User: The target is a probable nicotinate-nucleotide adenylyltransferase from Pseudomonadota.

Target sequence: MSDTIGIFGGAFDPLHKGHIKSIQDINEIVNFSELKIVPCNIPALKKVTVASKEERFQMLKLVFDDVENIKIDPCELEKEGISYTVKTLEDLSNKSKPNQHFSLIMGLDAFMNLTSWKNYERILELSSILVLKRPNYVLDQKYLKQFQEAITDELEEFLNSTGKIIFFTLTQLDISSTQIKKAISDGKPFEENLDQRTLNFIKDKSIYK

Starting minibinder sequence: SREERLLEELRSAKRRILQALRQGPRNPTLIEEALRNFRAAAFRILSNFEPDSPMVREAQAAYAEVRAAVRRNRRQ

Advisor: All structures and binding changes discussed here are computed predictions, not laboratory measurements.

User: With the starting binder as the template, is complex formation favoured or disfavoured by R39->E together with V56->P?

Advisor: Disfavoured, according to the prediction. In the template, R39 on the binder's second helix hydrogen bonds to the backbone of target E28 and I29 and rests against I29, N31 and L155. V56, on the third helix, touches target T169. The variant has no reliable placement on the target. Glutamate cannot donate those hydrogen bonds and proline can disrupt a helix, so either swap could be responsible.

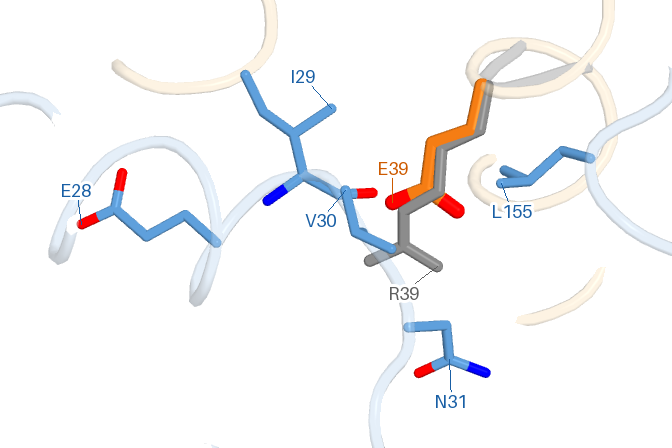
R39->E laid onto the template's pose near target E28, I29 and N31, with the old side chain in grey, the new one in orange and target residues in blue. Throughout, dashed lines are the polar contacts of just the one model drawn; the text counts only contacts that most of the models share.

User: Would replacing the template with the P51->V variant improve our hit?

Advisor: Yes, a predicted improvement. Binder P51 sits in the loop between the second and third helices, against target K133, R134 and P135. Valine keeps R134 and P135 but exchanges K133 for T169. A small nonpolar side chain without proline's ring may let the loop settle closer to that target strand. This design becomes the template.

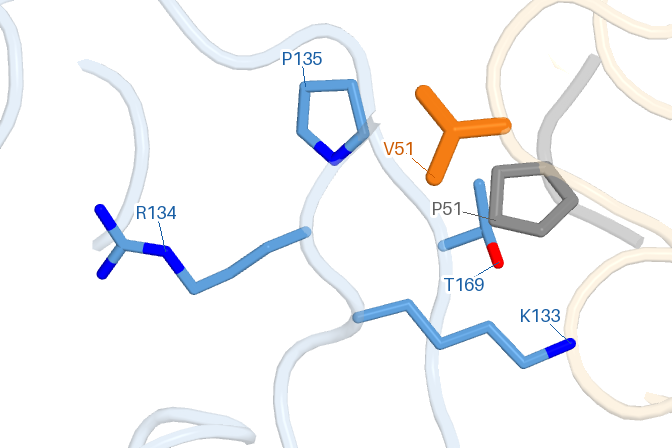
P51->V with target K133, R134, P135 and T169.

User: Does binding survive R36->Y plus L46->K intact?

Advisor: No, it is predicted to weaken sharply. Both positions are on the binder's second helix. R36 lies against target E156, while L46 packs against target F168 and T169 and hydrogen bonds to T169 through its backbone. No dependable arrangement emerges for the variant. Burying a lysine beside a phenylalanine is a plausible cost, but this pair cannot separate the two swaps.

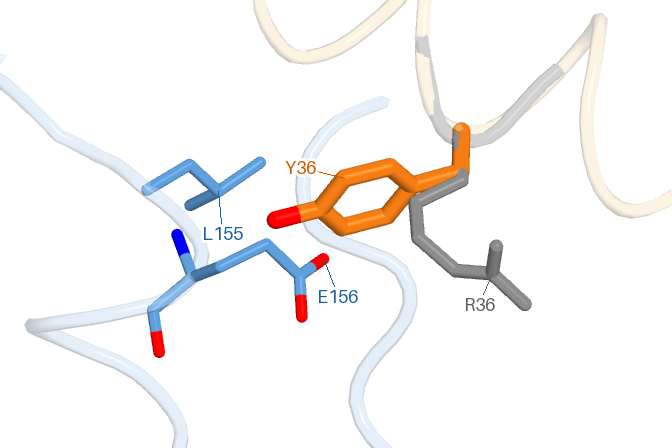
R36->Y laid onto the template's pose beside target L155 and E156.

User: Is the complex favoured or disfavoured by R71->A?

Advisor: Neither; predicted formation is about the same. R71, late in the binder's third helix, forms a salt bridge with target E28, whereas alanine makes no lasting contact. The bridge seems to add little, as is common for charge pairs exposed to water. The template keeps R71.

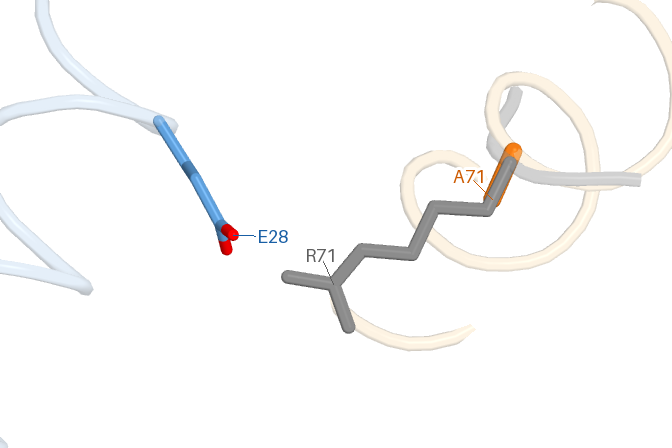
R71->A with target E28.

User: Would moving to the L46->I variant improve our hit?

Advisor: No, a large predicted setback. Leucine's packing on target F168 and its backbone hydrogen bonding to T169 give way to an uncertain binding mode. Isoleucine is just as greasy, but it branches nearer the backbone and suits helices less well, so this site probably needs leucine's shape. Position 46 could thus account for the earlier loss with lysine, though that does not clear R36->Y.

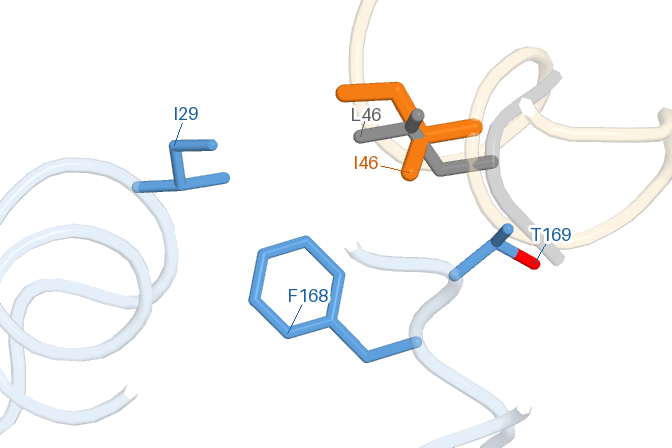
L46->I with target I29, F168 and T169.

User: Does binding come through R44->F and S47->E intact?

Advisor: No, the model has it weakening greatly. On the binder's second helix, R44 forms a salt bridge with target E154. S47 sits against target D153 and hydrogen bonds to K133 and the backbone of F167. The variant cannot be placed with confidence. Phenylalanine removes a charge pair, and glutamate brings bulk and negative charge next to an aspartate. Either or both may hurt.

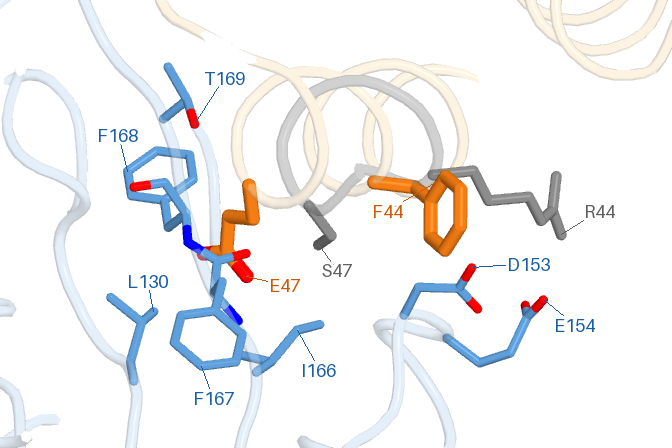
R44->F and S47->E laid onto the template's pose near target D153, E154 and F167.

User: Does F43->Y favour or disfavour complex formation?

Advisor: It strongly disfavours it in the prediction. F43, in the middle of the binder's second helix, occupies a hydrophobic patch formed by target I29, V30, L155, I166 and F168. With tyrosine, the model finds no convincing way to dock. The only addition is a hydroxyl, which probably crowds the patch or is buried without a partner.

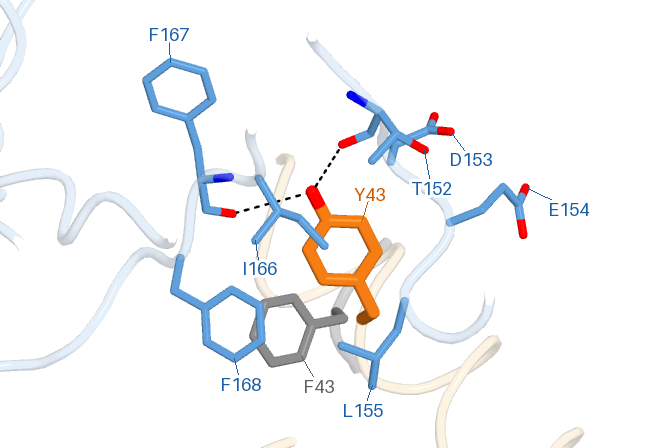
F43->Y with target L155, I166, F168 and their neighbours.

User: Would taking the F43->M variant over the template improve our hit?

Advisor: Yes, a computed improvement. Methionine keeps target L155, I166 and F168 while giving up I29 and V30. Nearby, binder R39 gains a hydrogen bond to the backbone of target E28 and contact with I29. Binder Y63 shifts its hydrogen bond from target I29's backbone to E28. A flexible nonpolar chain may fit the patch more comfortably than a rigid ring, letting its neighbours settle. M43 is carried forward.

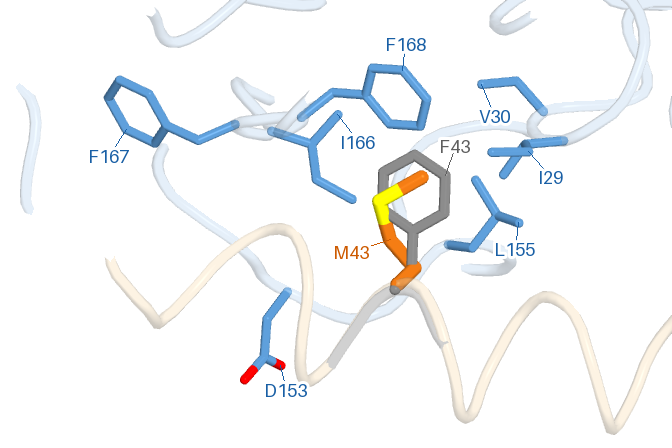
F43->M with target I29, V30, L155, I166 and F168.

User: Does binding survive N48->S intact?

Advisor: No, it is expected to weaken severely. N48, at the end of the binder's second helix, hydrogen bonds to target D153, and the serine variant has no well-defined position on the target. Serine may be too short to reach, although that bond alone does not readily explain so large a loss.

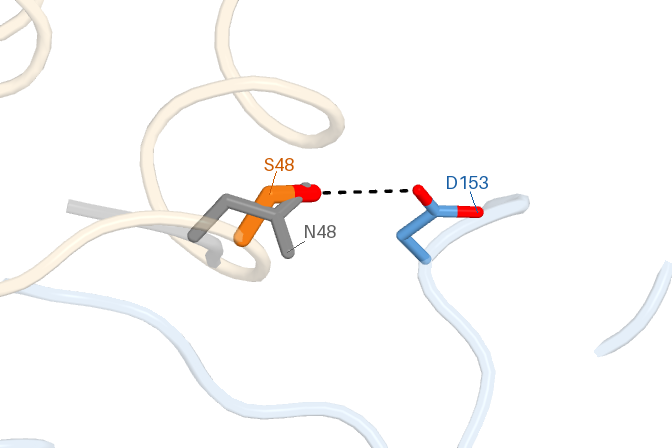
N48->S with target D153.

User: Is complex formation favoured or disfavoured by Q60->W?

Advisor: Favoured, the model predicts. Q60, on the binder's third helix, only hydrogen bonds to target T171. Tryptophan packs against target D25, I29, F168 and T171 and hydrogen bonds to the backbone of T169. The backbone of binder F49 also gains a hydrogen bond to T169. The broad ring appears to fill the space between the target's helix and strand while still offering a hydrogen bond donor. W60 joins the template.

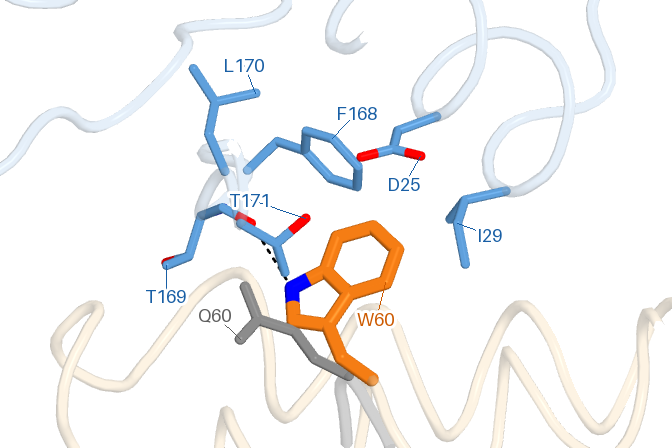
Q60->W with target D25, I29, F168, T169 and T171.

User: Would switching to the R44->E variant improve our hit?

Advisor: No, a major setback in the prediction. Arginine packs against target E154 and pairs with its charge, while the glutamate variant yields no trustworthy complex. The swap puts a negative charge near target D153 and E154, so repulsion is a likely cause. The earlier design with phenylalanine here also lost this salt bridge, though it changed S47 too.

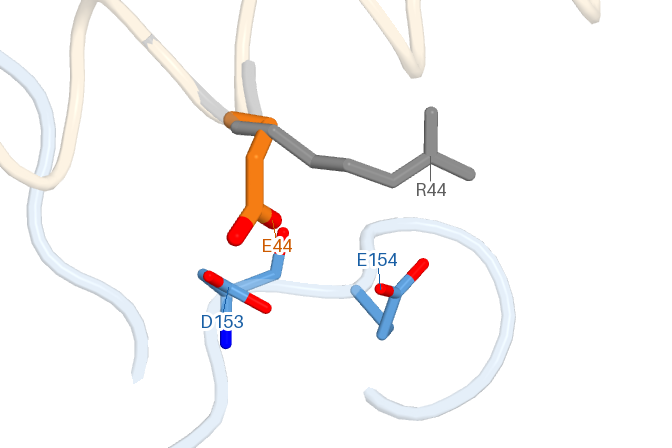
R44->E laid onto the template's pose beside target D153 and E154.

User: Does binding stay intact with A42->L and Y63->W?

Advisor: Yes, and it is predicted to improve greatly. A42, on the binder's second helix, has no consistent contact, but leucine reaches target I29. On the third helix, tryptophan keeps Y63's packing against target E28 and I29 while losing its hydrogen bond to E28. Binder M43 now touches I29 too, and R39 gains a hydrogen bond to I29's backbone. Enclosing that isoleucine in nonpolar side chains probably drives the gain, but neither swap can be credited alone. Both enter the template.

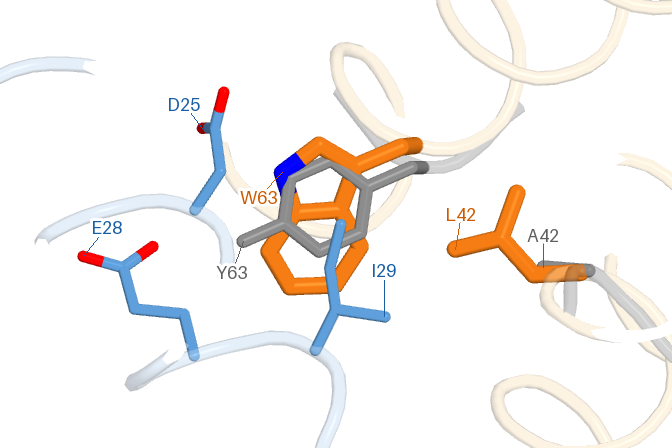
A42->L and Y63->W with target D25, E28 and I29.

User: Is the complex favoured or disfavoured by R36->F?

Advisor: Neither; the prediction hardly moves. In this template, R36 both touches target E156 and forms a salt bridge with it. Phenylalanine keeps the contact without the charge pair, so the bridge looks dispensable. Tolerance of a ring here also points towards L46->K as the trouble in the earlier pairing with R36->Y. R36 stays.

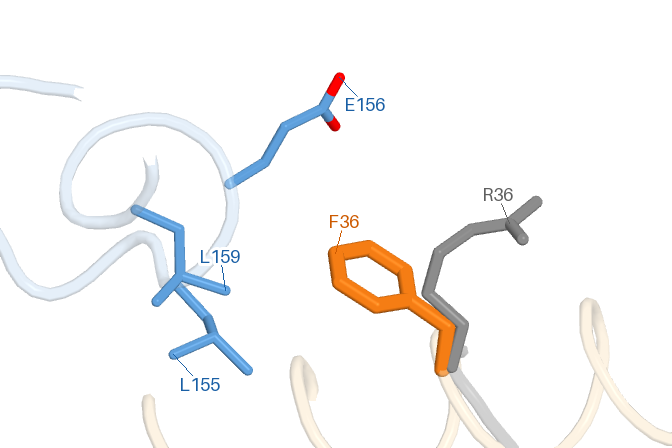
R36->F with target L155, E156 and L159.

User: Would a variant with L42->K and R67->H improve on the template?

Advisor: No, the model indicates a large setback. Binder L42 covers target I29, and R67 on the third helix lies against target E28 in a salt bridge. With both swaps, the docking becomes unreliable. Lysine brings charge into a hydrophobic cluster, while histidine is shorter than arginine and mostly neutral. How the loss divides between them is unknown.

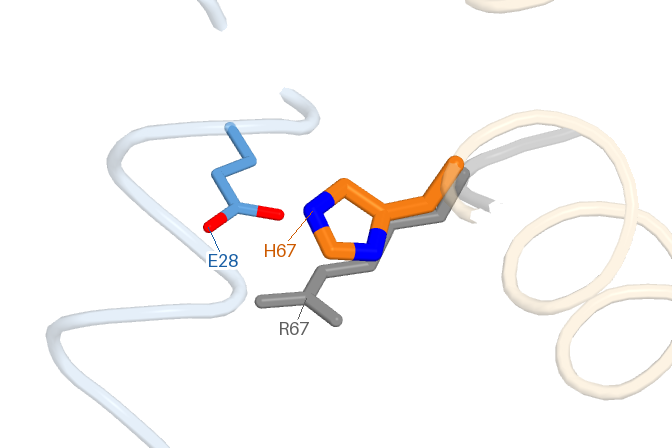
R67->H laid onto the template's pose beside target E28.

User: Does binding survive M43->Q intact?

Advisor: No, predicted binding falls steeply. Methionine nestles among target I29, L155, I166 and F168, whereas the glutamine variant finds no credible fit. The side chains are similar in size, so polarity is the likely problem. Together with tyrosine's result, this suggests the patch rejects polar groups.

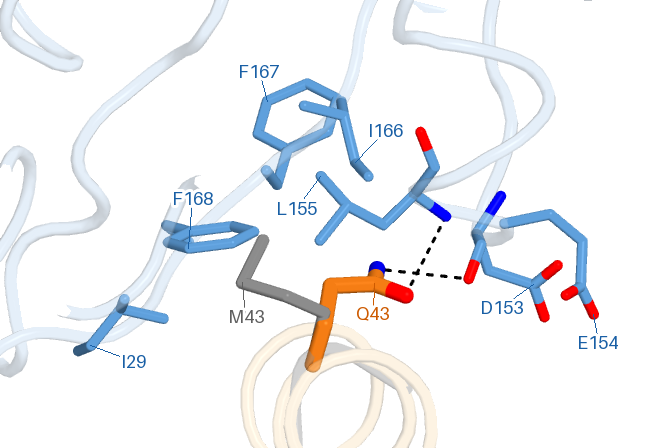
M43->Q with target I29, L155, I166 and F168.

User: Which design is best overall?

Advisor: The one carrying A42->L, F43->M, P51->V, Q60->W and Y63->W. It has a confidently modelled interface and is predicted to bind far better than the starting binder.

Final sequence: SREERLLEELRSAKRRILQALRQGPRNPTLIEEALRNFRAALMRILSNFEVDSPMVREAWAAWAEVRAAVRRNRRQ

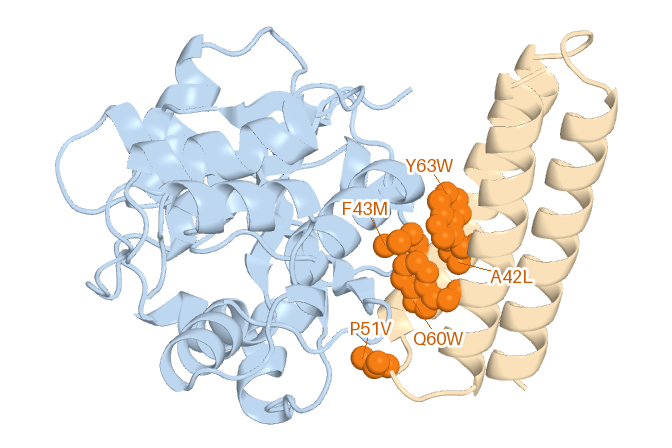
The whole final complex, with the target in pale blue, the binder in pale orange and side chains that differ from the start as orange spheres.

User: What does this target want from a binder?

Advisor: The predictions favour a well-fitted hydrophobic core over target I29, L155, I166 and F168. On the binder, that means flexible, nonpolar methionine at 43, leucine at 46 and tryptophan at 60, whose ring also hydrogen bonds to target T169. Leucine at 42 and tryptophan at 63 are favoured as a pair around target I29, and valine suits loop position 51.

Beside the core, they favour keeping R44 opposite target E154 and N48 opposite D153. Binder R39, S47, V56 and R67 are sensible to retain, though each was changed only alongside another swap. The salt bridges from R36 and R71 each appear optional.

Avoid polar groups at 43, branching near the backbone at 46, negative charge at 44 and shortening 48 to serine. Lysine at 42 or 46, glutamate at 39 or 47, proline at 56 and histidine at 67 are also suspect, on the weaker evidence of paired swaps.